The target was an XRE family transcriptional regulator from Staphylococcus: MEYRNLENLKETLLEHAQELLKGLRNSEYTVQEISESSGIHQQQIYAYKDNRRNINNARFETLIKFENAYIYINNKQN

The starting nanobody, numbered sequentially along its chain, was: QVQLVESGGGLVQSGDSLRLSCTASGRNLNVLLMGWYRQAPGKRRELVADILLSGTIKYADSVKGRFTISRDNTKDTVYLQMNSLKPEDTAVYYCNAFTADDQRDYWGKGTQVTVSS

Computed backbone of the complex, before any changes:
């Protein structure tokens, strides 16, 4: 089995999560919507939204969860 | 267990087009990323293109403008449209899938693409 270099994938997921948080700060959608589509607790999402927790330090598993919300939001807006 | 089946390779002339396809199958599929890698004789396997479930695409610089990746998420199938083929595109092309649930890469057995001048 050849292991993938996950750095490129993580970078893309991070960019998507940053875009998602920017839209959240601009009130384009709600914390509840992001929580339900990602499976991340609302308190943690508020922490990222309000910069109490740095998205650049998020674990890979958390970035995958944010990607689920990213897909949901993009499908909703299209 | 995820299984990948590629098709569409062959022998073509410089300037021709070719379309590859690859279908992922298995239990509990959550295929976050699908893509194509290639390996020419004596060279390392290199990324050609990949596409996220969200639709985000990445291309190797050497194929930008000539190759187009797409995916049908309802069938877990990825396609690579290869236009304006050059002899330097000659390689075995491998389908790749990354599954989010187990965070694991899966690989097809490869399909040969040969471009003669």
């Amino acid at each position: 089995m050849e292991y993938r270099n996950l750095e490129n994938l993580k970078e893309t997921l991070l960019e998507h999560a940053q875009e998602l948080l920017k839209g959240l700060r601009n009130s384009e959608y709600t914390v509840q919507e992001i929580s339900e589509s990602s499976g991340i607790h609302q308190q943690q999402i508020y922490a990222y939204k309000d910069n109490r927790r740095n998205i650049n330090n998020a674990r890979f598993e958390t970035l995958i969860k944010f990607e689920n919300a990213y897909i949901y939001i993009n499908n909703k807006q299209n | 267990q995820v299984q990948l089946v590629e098709s569409g390779g062959g022998l073509v002339q410089s300037g021709d087009s070719l379309r590859l396809s690859c279908t992922a199958s298995g239990r509990n599929l959550n295929v976050l990323l699908m893509g194509w890698y290639r390996q020419a004789p004596g060279k390392r396997r290199e990324l050609v293109a990949d596409i996220l479930l969200s639709g985000t695409i990445k291309y190797a610089d050497s194929v930008k403008g000539r190759f187009t990746i797409s995916r049908d998420n309802t069938k877990d199938t990825v396609y690579l449209q290869m236009n304006s083929l050059k002899p330097e595109d000659t390689a075995v092309y491998y389908c790749n899938a990354f599954t989010a649930d187990d965070q694991r890469d899966y690989w097809g057995k490869g399909t040969q693409v040969t471009v003669s001048s």

Every structure and every effect on binding was computed rather than measured, resting on how a structure prediction model judged the interface.

In the first trial, the F98S/Q103V edits were predicted to hurt binding. In the binder's CDR3, Phe98 had rested against the target's Leu6, Leu9 and Phe60, and Gln103 against its Ile64. The variant could not be placed reliably. Taking an aromatic ring off a hydrophobic patch was a plausible cause, though the two edits were not separated. The starting sequence remained the working design.

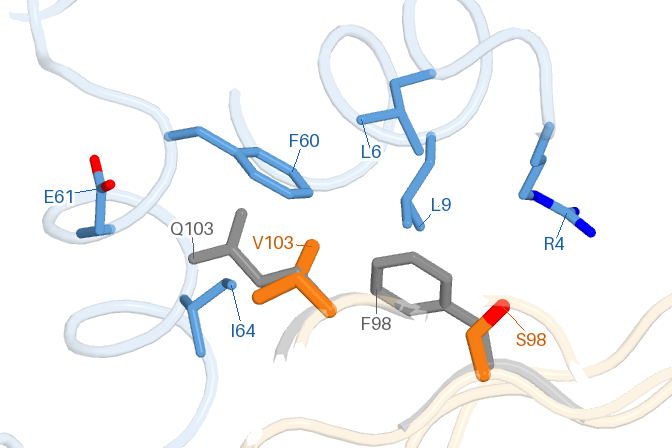
F98S/Q103V near target Leu6, Leu9, Phe60 and Ile64, with old side chains gray, new ones orange and target residues blue. Throughout, dashed lines are the polar contacts of just the one model drawn; the discussion ignores those that don't recur across predictions.

When S54Q was introduced, predicted binding weakened. Ser54 in CDR2 had hydrogen-bonded to target Glu67 and lain against target Tyr70, whereas glutamine left the binding mode uncertain. Although also polar, it probably reached too far to reproduce that bond. Serine stayed.

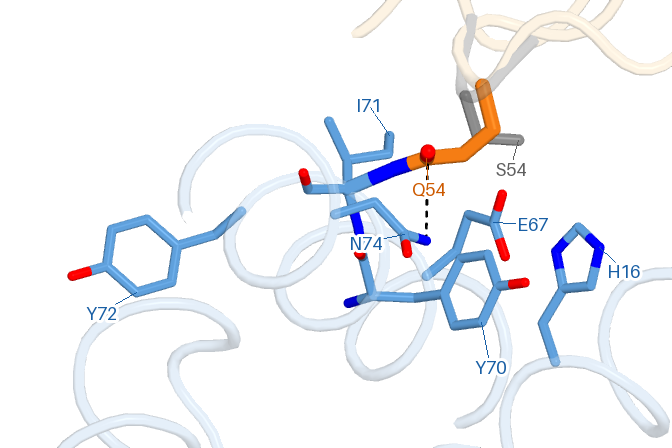
S54Q beside target His16, Glu67, Tyr70 and Ile71.

The computed outcome of L32F was a loss. Leu32 in CDR1 had only grazed target Leu9 and Glu67, yet a larger side chain yielded no dependable complex. Light contact may not have meant room for a rigid ring, and the edit was dropped.

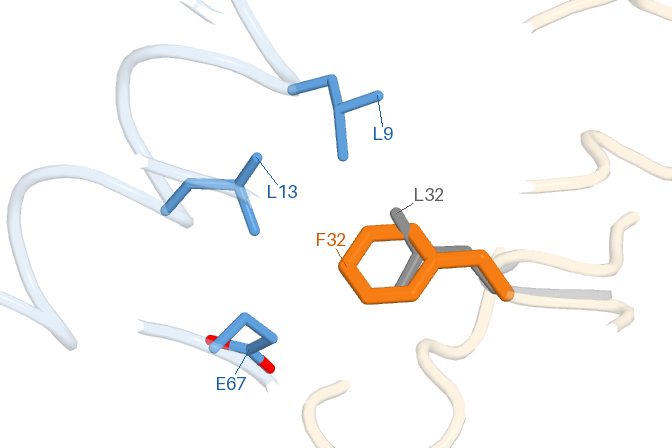
L32F with target Leu9, Leu13 and Glu67.

The D105Q edit was predicted to help binding. Asp105 in CDR3 had skimmed target Glu2, Tyr3 and Arg4; glutamine brushed Glu2, Asn5 and Leu6, while the binder's framework Trp107 settled against target Glu2. Removing a negative charge near a glutamate likely eased repulsion. D105Q entered the working design.

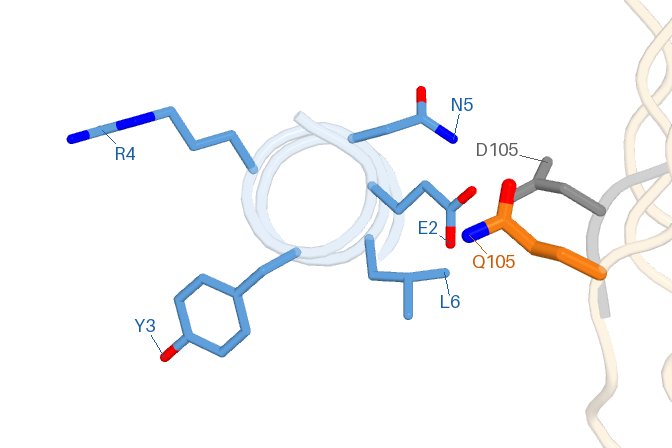
D105Q alongside the target stretch from Glu2 to Leu6.

With L52V/L53K/K58R/Q103M, modelled binding improved. Binder Met103 reached target Phe60 as well as Ile64, a reasonable match for a flexible, nonpolar side chain. In CDR2, position 52 traded target Thr12 for Leu9, Lys53 kept the contact with target Ile71, and Arg58 sat more firmly on target Asn8. Binder Gln105 gained hydrogen bonds to the target's Asn5 and Glu2 backbone, although the Trp107 contact was lost. No single edit could be credited, and all four were carried forward.

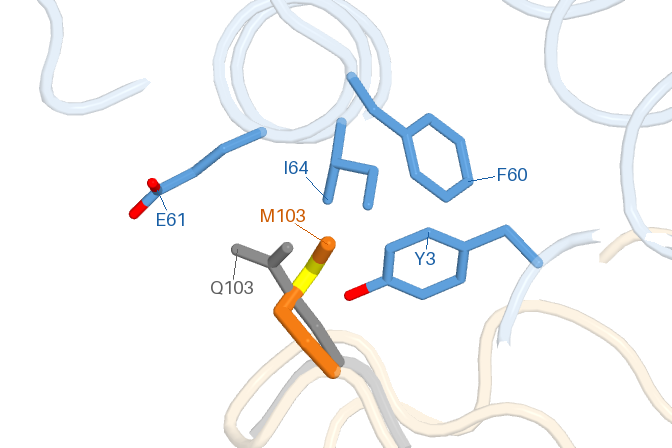
Q103M near target Phe60, Glu61 and Ile64.

The predicted result of L33H was a large loss. Binder Leu33 had leaned on target Leu9, and with histidine no trustworthy arrangement emerged. A polar ring was presumably a poor substitute in a contact between two leucines, so Leu33 was retained.

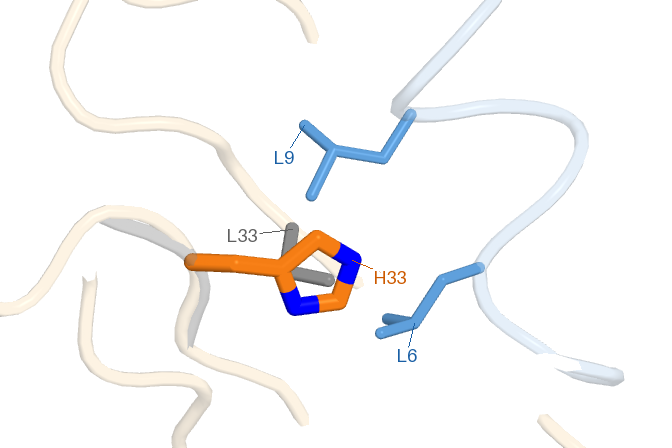
L33H overlaid on the earlier pose, with target Leu6 and Leu9.

The L32E/L33E/F98M/R104N edits were predicted to hurt binding badly. Binder Leu32 had by then met target Ile64, Leu33 touched Leu9, and Phe98 covered both of those target residues plus Leu6 and Phe60. Binder Arg104 had no lasting partner. The variant found no convincing fit and was discarded; putting two carboxylates against nonpolar surface may have contributed.

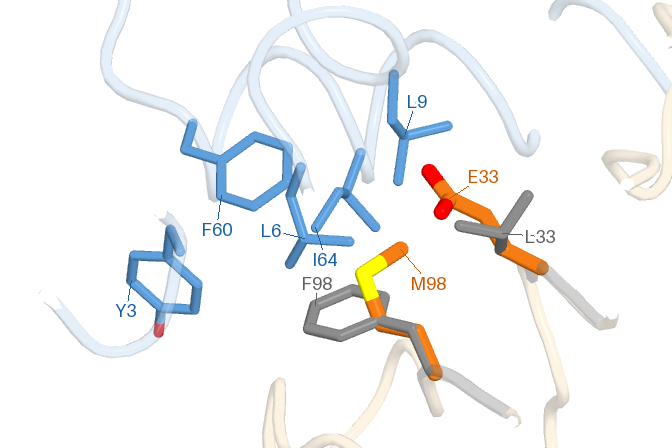
L33E/F98M overlaid on the earlier pose, with target Leu6, Leu9, Phe60 and Ile64.

When F98Y was tried alone, computed binding weakened sharply. One added hydroxyl on the ring that had nestled among target Leu6, Leu9, Phe60 and Ile64 left the binder's placement unresolved. The patch seemingly offered that group too little space or no hydrogen-bond partner. Phenylalanine stayed.

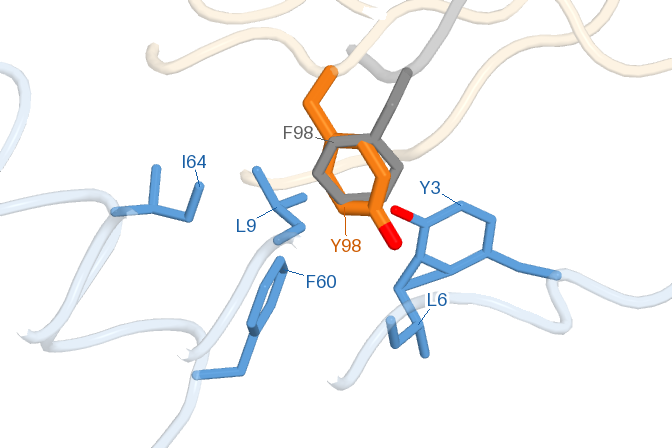
F98Y among target Leu6, Leu9, Phe60 and Ile64.

The modelled outcome of M103P was a steep loss. Binder Met103 had spanned target Phe60 and Ile64, and the proline variant had no well-defined position. Proline has little reach and restricts the backbone, so it could have both removed packing and distorted CDR3. It was not kept.

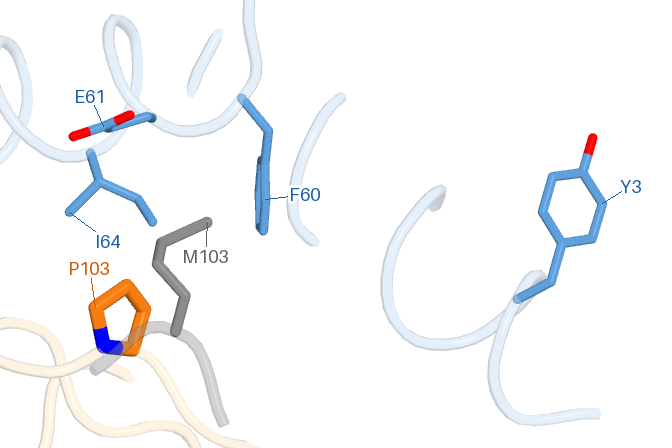
M103P with target Phe60, Glu61 and Ile64.

The S54K/R58Q pair greatly harmed predicted binding. Binder Ser54 had bonded to target Glu67 while tucked against Tyr70 and Ile71, and binder Arg58 had lain on target Asn8. Lysine might seem a natural partner for glutamate, but no credible complex formed. Crowding at position 54 would fit the S54Q result, though R58Q could have shared the blame. Both were rejected.

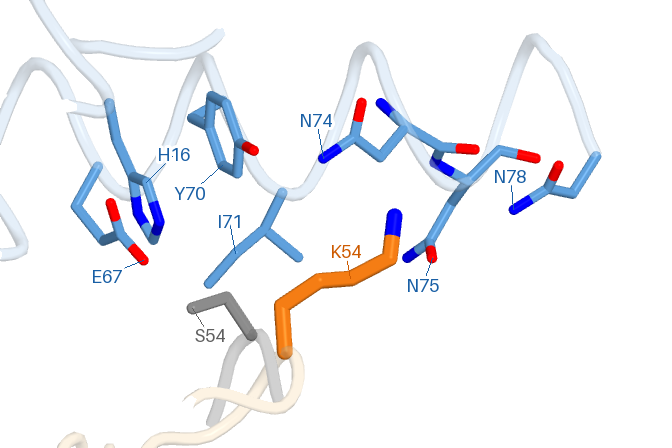
S54K overlaid on the earlier pose, with target Glu67, Tyr70 and Ile71.

When L32G/S54T/R58S/F98I went into the working design, expected binding became much weaker. All four binder positions had touched the target, at Ile64, Glu67, Asn8 and the patch around Leu9, respectively. Three side chains shrank and threonine added a branch, so packing may have suffered in several places, but the structure was too uncertain to tell. None was retained.

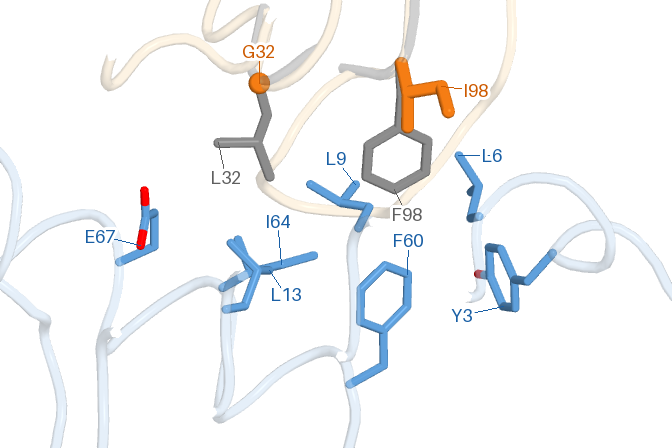
L32G/F98I overlaid on the earlier pose, with target Leu6, Leu9, Phe60 and Ile64.

For T99N, the predicted outcome was an improvement. Neither threonine nor asparagine at this CDR3 position touched the target consistently, so its own contacts did not explain the gain. Elsewhere, binder Leu32 picked up target Leu9 and binder Ala100 met target Ile64, suggesting an indirect effect on loop shape. T99N joined the working design.

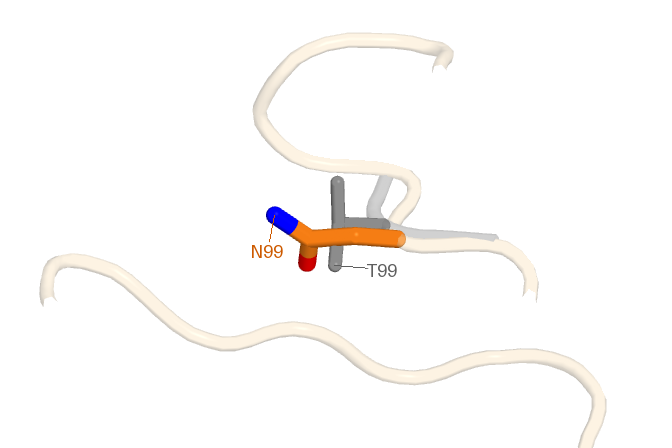
T99N, with no target residue near enough to be drawn.

The V52L/R58K/D101N/M103L edits were computed to hurt binding. Binder Leu52 added target Thr12, but Leu103 kept only Glu61 of the target trio Phe60, Glu61 and Ile64. Binder Lys58 loosened from target Asn8, and position 101 remained without a partner. The binder also lost the Leu32 contact with Leu9, the Ser54 contact with Ile71 and the Gln105 bond to Asn5 on the target. These losses apparently outweighed the gain, and the set was abandoned.

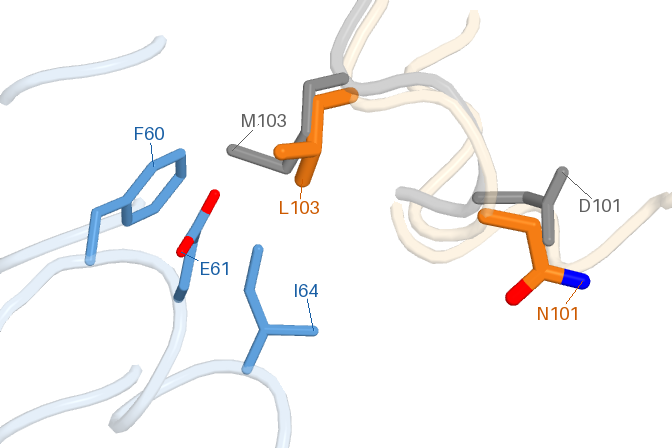
D101N/M103L with target Phe60, Glu61 and Ile64.

When L32W was introduced, modelled binding fell steeply. Binder Leu32 had been lying against target Leu9 and Leu13, and tryptophan gave no reliable docking. Together with L32F, this suggested that the site accommodated an aliphatic side chain better than a bulky aromatic one. Leucine remained.

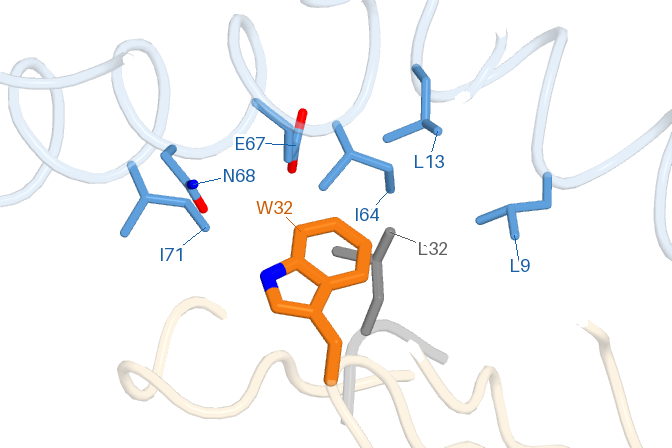
L32W amid target Leu9, Leu13, Ile64 and Glu67.

The computed outcome of K53P was a large loss. Proline still touched target Ile71, binder Thr56 gained packing against target His16, and binder Arg58 formed a salt bridge with target Glu15. However, binder Ser54 lost its hydrogen bond to target Glu67, and binder Leu32 and Val52 both left target Leu9. Proline probably reshaped CDR2 at the expense of more valuable contacts, and it was set aside.

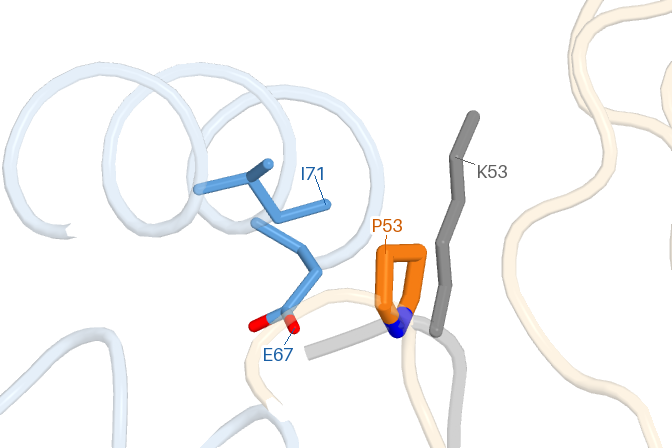
K53P beside target Glu67 and Ile71.

The L32E/L33R/R58N/Q105K edits were predicted to damage binding severely. They put charges where two binder leucines had met target Leu9, shortened the side chain on target Asn8, and replaced the glutamine bonded to target Glu2 and Asn5. Any of these could have mattered, and no clear binding mode remained to inspect. The working design was unchanged.

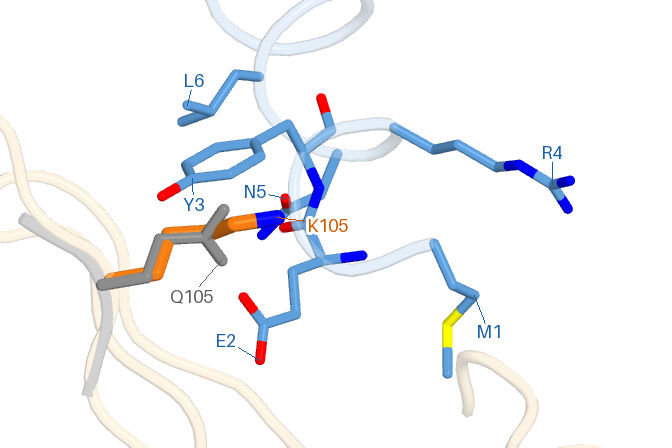
Q105K overlaid on the earlier pose, with target Glu2, Asn5 and Leu6.

When A100S/D101N was introduced, predicted binding improved greatly. Binder Ser100 lay against target Ile64 as alanine had, and position 101 still made no steady contact. The new feature was a hydrogen bond from Asn30 in CDR1 to target Asn68, perhaps reflecting a subtle resettling of the loops. D101N had also appeared in a losing set, but neither edit was tested alone. Both were carried forward.

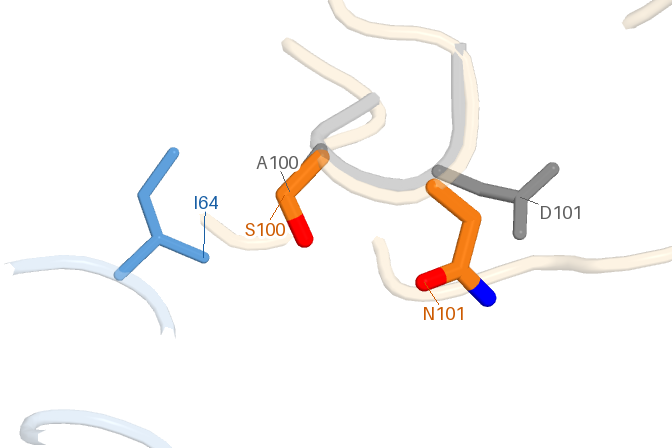
A100S/D101N with target Ile64.

The outcome of S54R was a large predicted loss. Arginine gave up serine's hydrogen bond to target Glu67 and only brushed target Thr12, His16 and Ile71 as the binder shifted. Binder Asp50 found target Asn8, and binder Val52 and Thr56 made new contacts with target Thr12, but CDR1 lost contacts with target Asn68, Ile64 and Asn5. The site again appeared too tight for anything larger than serine, which was kept.

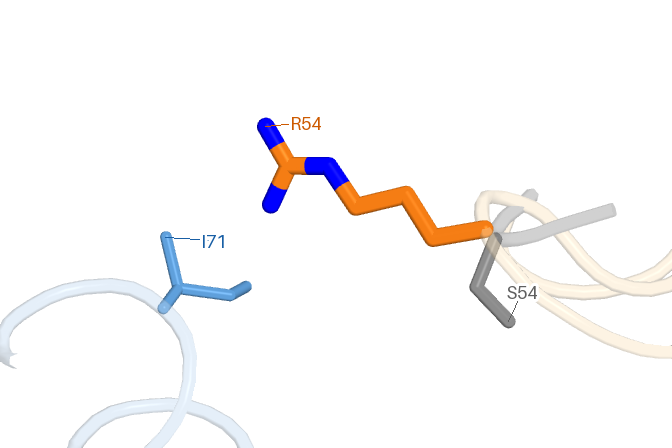
S54R with target Ile71, the old binder overlaid on the new pose.

The best design carried L52V/L53K/K58R/T99N/A100S/D101N/Q103M/D105Q, had a confidently modelled interface and was predicted to bind far better than the start: QVQLVESGGGLVQSGDSLRLSCTASGRNLNVLLMGWYRQAPGKRRELVADIVKSGTIRYADSVKGRFTISRDNTKDTVYLQMNSLKPEDTAVYYCNAFNSNDMRQYWGKGTQVTVSS

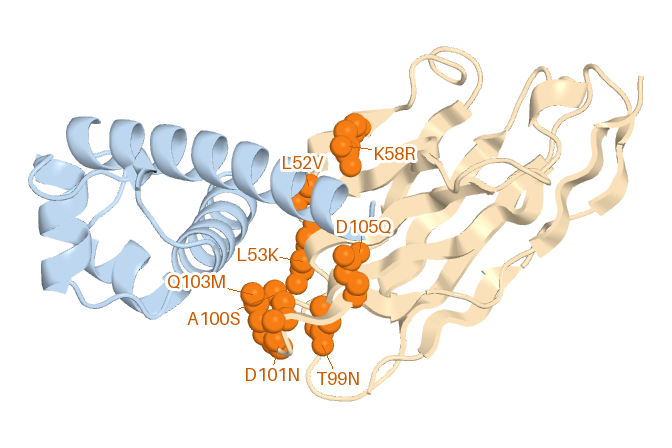
The whole final complex, with the target pale blue, the binder pale orange and side chains that differ from the start as orange spheres.

Overall, the predictions favored a binder that covered the target's hydrophobic helical surface of Leu6, Leu9, Phe60 and Ile64. On the binder, that meant phenylalanine at 98, leucines at 32 and 33 and, on evidence from combined edits, valine at 52 and a long, flexible methionine at 103.

Around this core, they favored neutral hydrogen-bonding side chains: a small Ser54 for target Glu67, Gln105 for target Asn5 and the Glu2 backbone, and the unedited Asn30 and Thr56 for target Asn68 and His16. Binder Tyr37 and Asn96 also bonded to target Asn5, while the long Lys53 and Arg58 lay on target Ile71 and Asn8. Small, uncharged polar residues at binder positions 99 to 101 were preferred despite little direct contact.

The predictions argued against enlarging binder residue 54, placing aromatics at 32 or polar groups at 33, adding even a hydroxyl at 98, keeping an acid at 105, and putting proline at 53 or 103.